# Antibody Fv edits against a Legionella Vir protein

Target, Vir protein from Legionella (residues written without a prefix): MYQETMSSSSSDIRKAERRIDLLFSKFAAFYGHVWRSQFKDEVFLKFAKKEWQEALSEFADSVLTKAILNCRDFYELPPTLPQLMQCCRQIKKQTTFHVVKEGYVPANKELVESCLQRCKEFLGR

Starting Fv (heavy chain H: and light chain L:, each numbered sequentially): VH: EVQLVESGGGLVQPGGSLRLSCAASGFTISDYLIHWVRQAPGKGLEWVAVINVKRGSTAYADSVKGRFTISADTSKNTAYLQMNSLRAEDTAVYYCARAMKTPYNVLAYWGQGTLVTVSS VL: DIQMTQSPSSLSASVGDRVTITCRASQDIGNRLAWYQQKPGKAPKLLIYSASTLASGVPSRFSGSGSGTDFTLTISSLQPEDFATYYCQQTYQLPLTFGQGTKVEIK

The predicted pose of the binder on its target:
Amino acid sequence: MYQETMSSSSSDIRKAERRIDLLFSKFAAFYGHVWRSQFKDEVFLKFAKKEWQEALSEFADSVLTKAILNCRDFYELPPTLPQLMQCCRQIKKQTTFHVVKEGYVPANKELVESCLQRCKEFLGR
Amino acid sequence: EVQLVESGGGLVQPGGSLRLSCAASGFTISDYLIHWVRQAPGKGLEWVAVINVKRGSTAYADSVKGRFTISADTSKNTAYLQMNSLRAEDTAVYYCARAMKTPYNVLAYWGQGTLVTVSS
Amino acid sequence: DIQMTQSPSSLSASVGDRVTITCRASQDIGNRLAWYQQKPGKAPKLLIYSASTLASGVPSRFSGSGSGTDFTLTISSLQPEDFATYYCQQTYQLPLTFGQGTKVEIK
């Protein structure tokens, strides 16, 4: 009851808050004044962090970390939230594609279809 | 003077491999983003890959992910495109290009290109 | 991915004509647009970046305008050396994407 709410829900919220705090700190380090000038108002900064946390909540930590580094390495200006989300989607697609390729046994459907095609060719006698 | 010279193109069978080179002169490649862009015969331009040479990070077009690898050797001032599992649709002239420092992703200098033909 | 659509795909014009080529992005890209010129058998050459900034060595008859989603390349008085194919490219995000090209031919 109380323990489940405190242990699981609280831990997840604090983790999500910490990764957004880290993101904002990294972008301040990467982009300097261009980033920090967008968030001079402390009330707006808290609001922005909440909005970014919600928008980015669907992405795994590994995806977000790679996206942040890609922004550092390929974008001269800090991303907008939609741009960062797109970067995350591209990395998630690459990661999902890679996992499917490495761990996927395409043989279930494709192998069955291939076997059926060979059987049809053989039986077409 | 800034120059980029591609080499390593040729005729290869499907499933084969080639490594393209992009030899740079007049600038230090670790200071810039280096891109590969290709153009199929009679077609438009398609972005292929980028490397941040200083940091070693890379990104690829979906059409080449898992098959192509962009890299660089700063001691030779040269970028590379390793192309594996080549397909007929990879047939194109391959250009390397140096981006501007600012703004990013503007391709200010291009090599003359090297032709890759993938055919049985 | 951001799709770039050029219009027209080709045009015929005479020396001295004013030529206008348009490029539309599938989303707002601010001013993050470049234009390239390509002649047969040659690499593309940068003409304009940041939508309207002329690259070094490019004649002043070339100009660019627009922001957001709609962009225009204008050649104020077409010269014989301007018969080429023109590409727009968004520089806003990866993957980089190009328009399909506009071929400018002699009439």

All structures and binding effects here are inferred by computation, not observed.

## CDR-L3 and the heavy-chain contacts at D73 and F74

When it comes to H:L33W + L:Y92V + L:L94I, predicted binding gets far worse. In the starting design, H:L33 in CDR-H1 and L:L94 in CDR-L3 both rest against F74, the L:L94 backbone hydrogen-bonds to Y75, and L:Y92 holds Q83 through side-chain and backbone hydrogen bonds. The mutant has no reliable pose. Tryptophan may crowd F74, and valine lacks the tyrosine hydroxyl, but the effects cannot be separated.

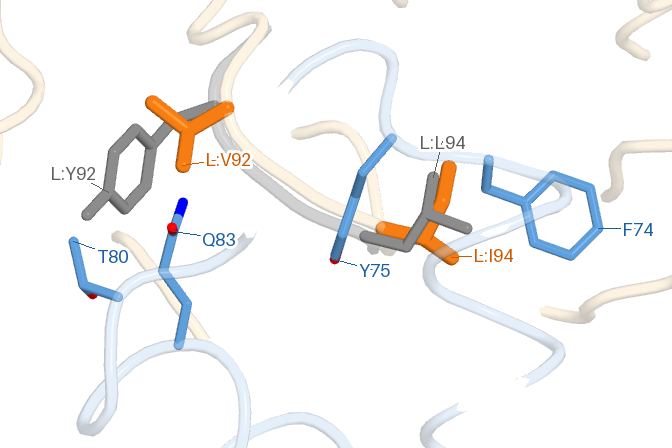
L:Y92V + L:L94I laid onto the starting pose near F74, Y75, T80 and Q83, with old side chains gray, new ones orange and target residues blue. Dashes in these pictures mark polar contacts in a single prediction; the description keeps to bonds found in a majority of the models.

The short version for H:N52W + L:Y92T: much worse predicted binding. H:N52 in CDR-H2 hydrogen-bonds to the D73 backbone, where a bulky indole may not fit, and threonine is probably too short to replace L:Y92 against Q83. The mutant cannot be placed with confidence, so the starting design remains the current lead.

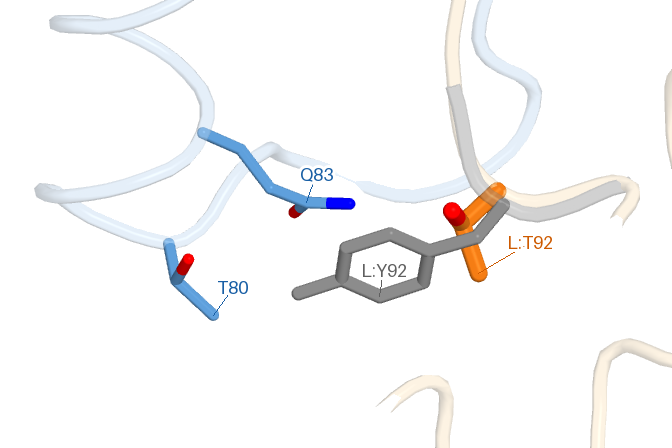
L:Y92T laid onto the starting pose beside T80 and Q83.

Introduced into the current lead, L:Q93M produces a predicted gain in binding. The glutamine lies against Y75, whereas methionine settles on the helical residues Q86 and C87. Its flexible, nonpolar side chain plausibly suits the cysteine and the aliphatic part of Q86. Although H:T102 loses its hydrogen bond to E76, this mutant becomes the current lead.

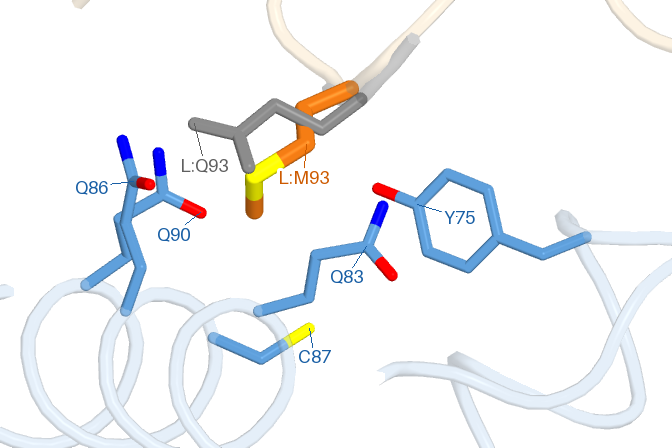
L:Q93M among Y75, Q83, Q86, C87 and Q90.

## CDR-H3 and the light-chain contacts near Q83

H:Y104R on the target: a probable wash. This CDR-H3 tyrosine lies along F74, Y75 and E76, with its backbone hydrogen-bonded to E76. Arginine keeps that bond and the packing on Y75 and E76, but trades F74 for hydrogen bonds to the R72 and D73 backbone. The exchange appears to balance, and tyrosine stays.

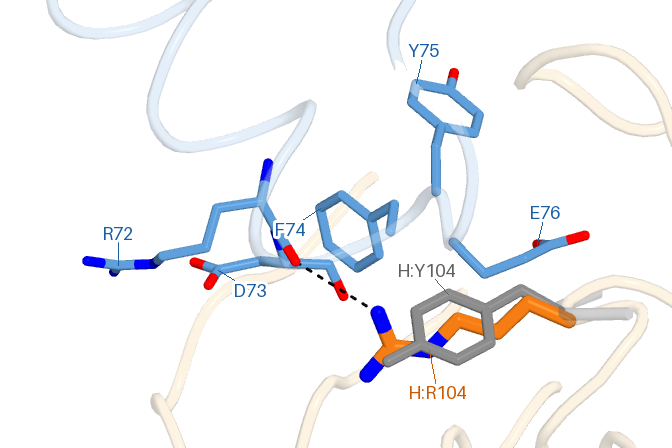
H:Y104R beside the target stretch from R72 to E76.

For H:T58S + L:Y92F + L:M93Q, the modelled consequence is a loss of binding. Position H:58 only grazes F74 with either side chain. L:F92 still lies against Q83 but cannot hydrogen-bond through its ring, and L:Q93 returns to Y75, giving up Q86 and C87. The pose shifts, and L:R32 meets L77. Undoing the favorable methionine probably contributes, as may the missing hydroxyl.

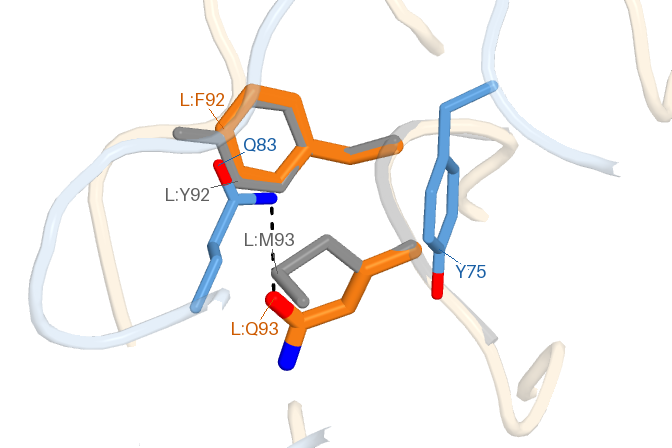
L:M93Q + L:Y92F near Y75 and Q83, with the old binder laid onto the new pose.

H:L33K + L:Y92F: a worse binder by prediction. Lysine keeps the F74 contact and adds a hydrogen bond to the D73 backbone, while L:F92 leaves Q83 for L77. In the shifted pose, H:N52 meets F74 and H:Y104 reaches R72 and D73. However, H:N52 loses its bond to D73, and H:R55 and H:S57 stop packing there. The new contacts apparently do not repay those lost at D73 and Q83.

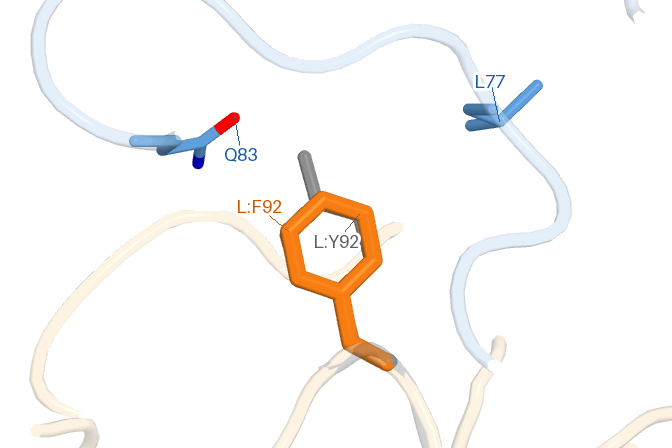
L:Y92F near L77 and Q83, with the old binder laid onto the new pose.

Now, when it comes to H:P103S + L:G30R, predicted binding gets better. Position H:103 only brushes E76 before and after, and the new CDR-L1 arginine just reaches T80, where glycine made no lasting contact. The pose moves, and framework residue H:D62 loses its salt bridge to K93. These contacts do not explain the gain, though releasing the proline might let CDR-H3 settle differently. Both edits enter the current lead.

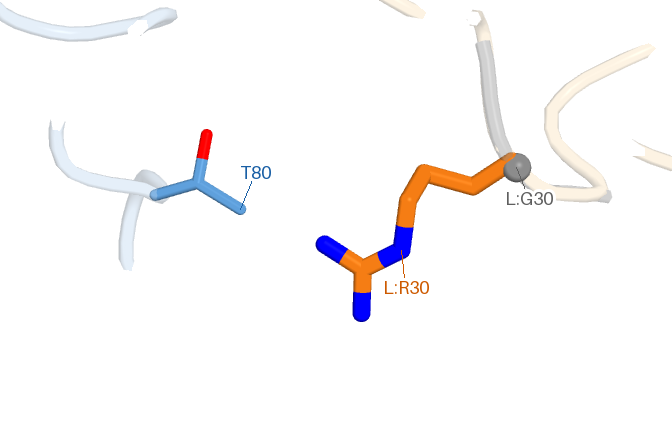
L:G30R near T80, with the old binder laid onto the new pose.

## CDR-H2 and CDR-H3 along R72 to E76

The short version for H:N52V + H:S57D + L:L94V: predicted binding is far weaker. In the current lead, H:N52 and H:S57 hydrogen-bond to the backbone and side chain of D73, respectively. L:L94 covers F74 and Y75, with backbone bonds to Y75 and Q90. No dependable pose emerges for the mutant. Plausibly, the valines sacrifice a polar contact and some reach, while aspartate puts a negative charge beside D73.

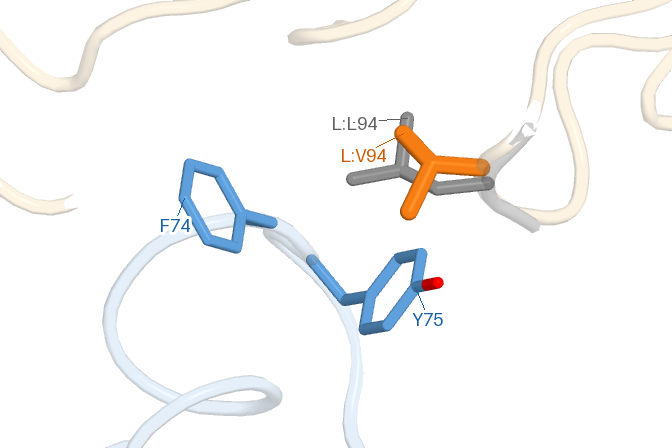
L:L94V laid onto the current lead's pose beside F74 and Y75.

Introduced into the current lead, H:A59D produces no net change in computed binding. Both alanine and aspartate touch F74, and the carboxylate finds no polar partner on the target. This CDR-H2 position may be exposed enough to tolerate a charge. Alanine is retained.

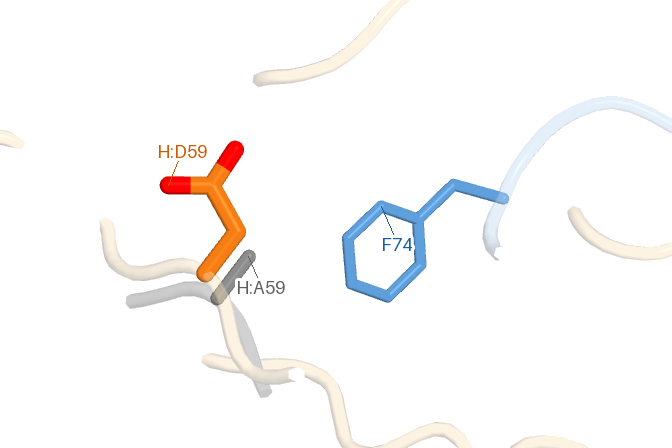
H:A59D next to F74.

H:Y104F on the target: probably no difference. Phenylalanine reproduces the tyrosine's packing from D73 through E76 and its backbone hydrogen bond to E76. The hydroxyl therefore looks dispensable. Together with the arginine mutant, this suggests that a large side chain and the backbone bond suffice here. The current lead keeps tyrosine.

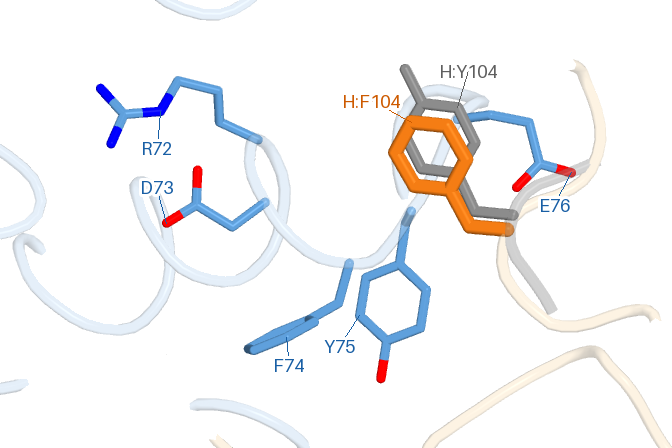
H:Y104F alongside R72, D73, F74, Y75 and E76.

With H:S103P + H:N105V, the predicted consequence is a large loss of binding. Proline, like serine, only skims E76. H:N105 hydrogen-bonds to the F74 backbone, which the valine side chain cannot do, and it barely reaches F74 in the shifted pose. Losing that bond is a plausible cause, but the restored proline may also constrain the loop.

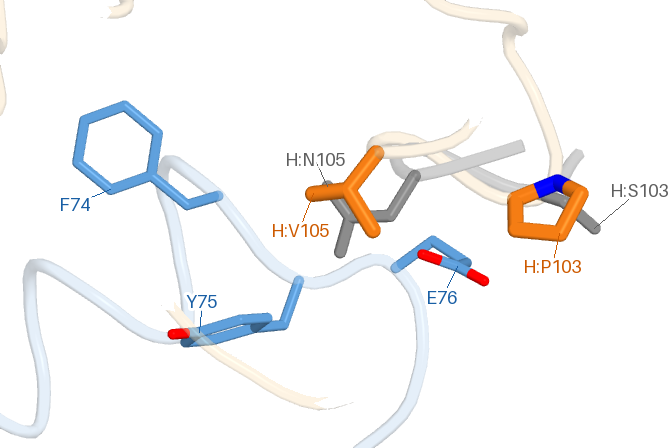
H:N105V + H:S103P near F74, Y75 and E76.

H:R55Y + H:S103H + H:Y104L: an expected weaker binder. Tyrosine at H:55 keeps the packing on R72 and D73 and removes a positive charge close to R72, but also any attraction to D73. Histidine stays marginal to E76. Leucine at H:104 preserves the backbone bond and the packing from F74 to E76, yet no longer reaches D73. A looser hold on D73 could account for the loss, though no edit is isolated.

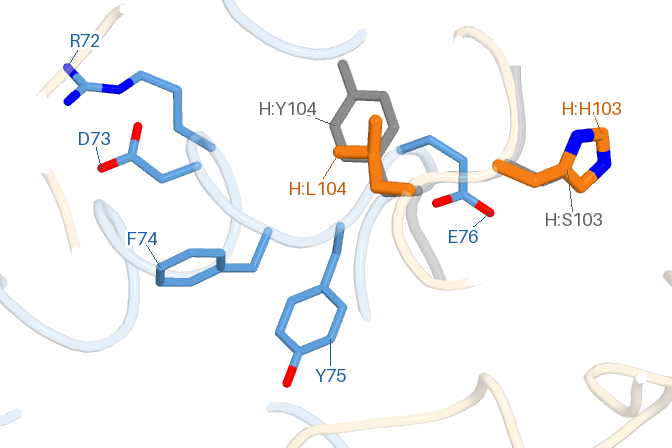
H:Y104L + H:S103H beside the target residues from R72 to E76.

When it comes to H:S57L + H:S103G + L:P95I, modelled binding gets much worse. H:S57 hydrogen-bonds to D73 and fits against D73 and F74, whereas H:S103 and L:P95 only graze E76 and Q90, respectively. The mutant's pose is too uncertain to read. Leucine removes a hydrogen-bond donor and adds bulk, while the other edits may alter loop shape.

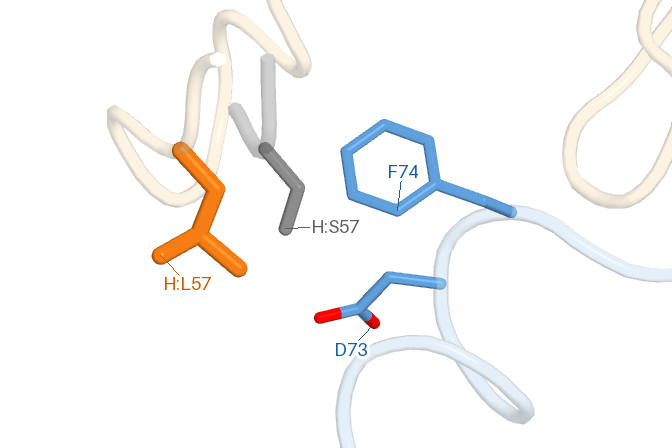
H:S57L laid onto the current lead's pose near D73 and F74.

## CDR-H1 and CDR-L3 around F74

The short version for H:L33M + H:S103A + L:P95L: better computed binding. Methionine takes over the leucine's contact with F74, and positions H:103 and L:95 remain at the fringes of E76 and Q90. H:N52 stops packing on D73, as does H:A59 on F74. A flexible sulfur-containing side chain may fit the aromatic ring well, but the contacts do not reveal the source of the gain. All three edits are carried into the current lead.

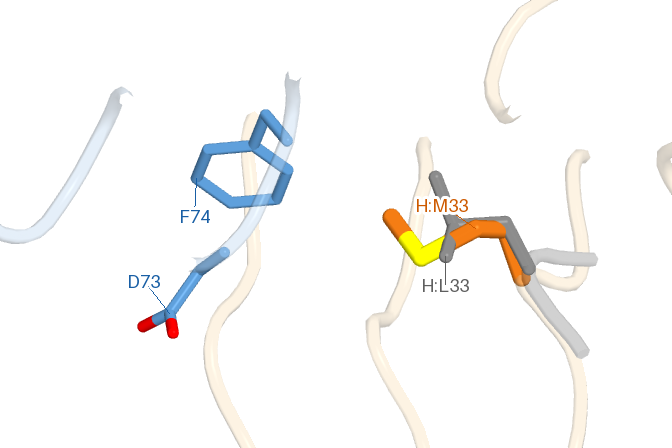
H:L33M beside D73 and F74.

Introduced into the current lead, H:A103L + L:Q27H + L:L94Y produces a predicted loss in binding. H:L103 now packs against E76, while L:H27 drops the glutamine's hydrogen bond to Q86. L:Y94 keeps F74, spreads onto N70, Y75 and C87, and hydrogen-bonds to N70, but loses the backbone bond to Q90. Elsewhere, H:A59, H:K65 and L:Y92 gain contacts, while H:N105 loses its bond to F74 and L:M93 leaves C87. The larger residues may be disturbing better-placed neighbors.

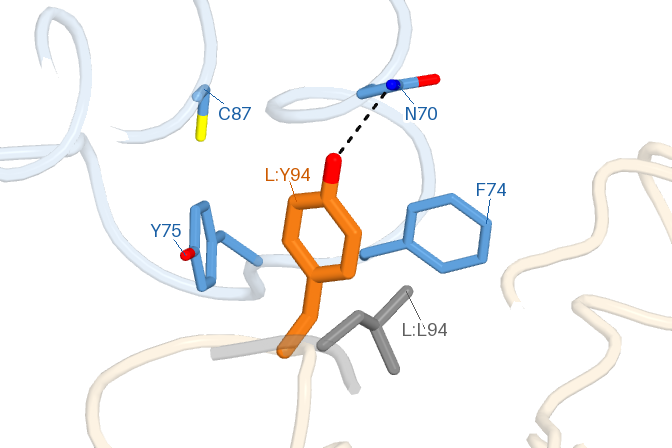
L:L94Y among N70, F74, Y75 and C87.

L:L94W on the target: probable impairment. Tryptophan covers N70, F74, Y75 and C87, but forfeits the leucine's backbone bonds to Y75 and Q90. L:Y92 picks up a backbone bond to Y75 and H:A59 regains F74, yet L:M93 leaves Q83 and H:N105 again loses its bond to F74. This single edit suggests that aromatic bulk at L:94 costs more in backbone hydrogen bonding than it returns in packing.

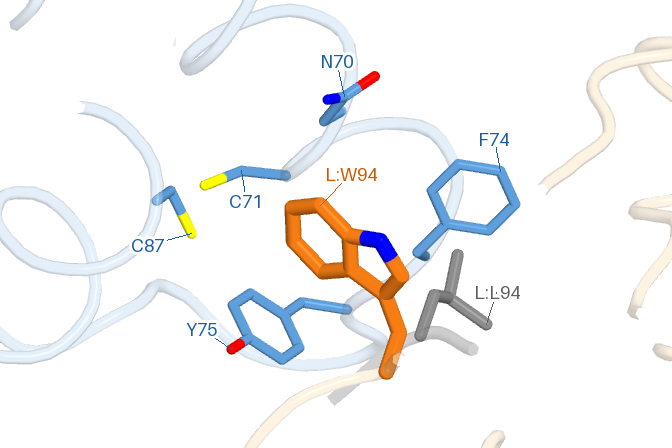
L:L94W among N70, C71, F74, Y75 and C87.

For H:I29V, the computed consequence is no real difference in binding. Neither side chain at this CDR-H1 position makes a persistent target contact, so removing a methyl group probably leaves the interface undisturbed. Isoleucine stays.

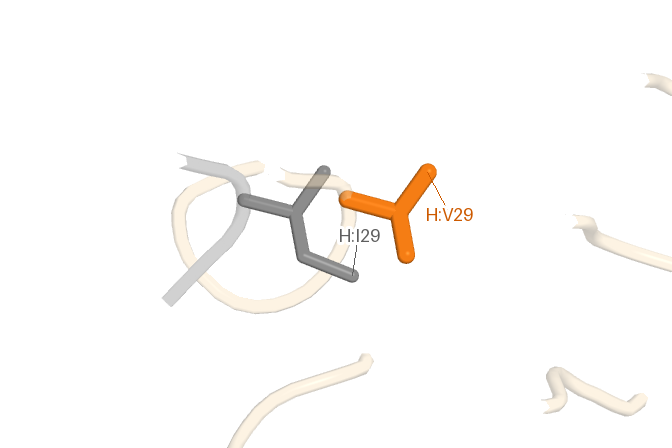
H:I29V, with no target residue close enough to be drawn.

## The interface as a whole

The best design carries H:L33M + H:P103A + L:G30R + L:Q93M + L:P95L. It has a confidently modelled interface and is predicted to bind far better than the starting Fv.

Final sequence: VH: EVQLVESGGGLVQPGGSLRLSCAASGFTISDYMIHWVRQAPGKGLEWVAVINVKRGSTAYADSVKGRFTISADTSKNTAYLQMNSLRAEDTAVYYCARAMKTAYNVLAYWGQGTLVTVSS VL: DIQMTQSPSSLSASVGDRVTITCRASQDIRNRLAWYQQKPGKAPKLLIYSASTLASGVPSRFSGSGSGTDFTLTISSLQPEDFATYYCQQTYMLLLTFGQGTKVEIK

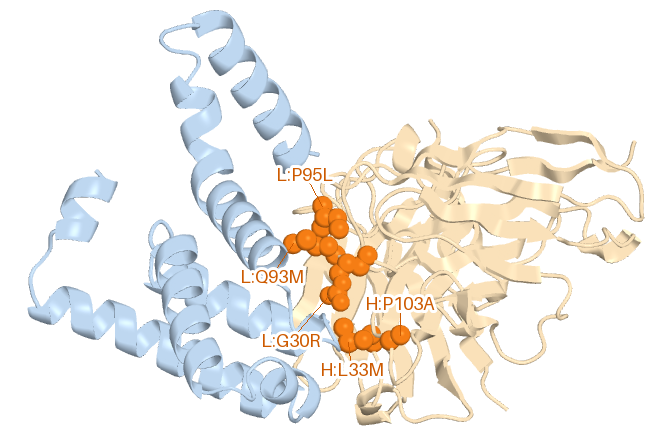
The whole final complex, with the target pale blue, the binder pale orange and side chains that differ from the start as orange spheres.

The predictions favor surrounding F74 with medium-sized nonpolar side chains, here H:M33, H:V50 and L:L94, backed by a large residue at H:104. Tyrosine, phenylalanine and arginine all serve at that position, each keeping the backbone bond to E76. On the helix beside Q83, Q86 and C87, methionine is preferred to glutamine at L:93, the only gain traced to a single edit.

They also favor keeping the polar partners around this packing: H:N52 and H:S57 hydrogen-bonded to D73, H:R55 salt-bridged to it, H:N105 on the F74 backbone, L:Q27 on Q86 and L:Y92 on Q83. Mutants replacing these all fare worse, though always with other edits present. Serine or alanine at H:103, arginine at L:30 and leucine at L:95 accompany gains without earning individual credit.

The clearest thing to avoid is a large aromatic at L:94, whose backbone should stay bonded to Y75 and Q90. More tentatively, the predictions argue against tryptophan or lysine at H:33, acidic or nonpolar replacements for the small polar residues facing D73, and any added packing that costs the hydrogen bonds along the target's backbone.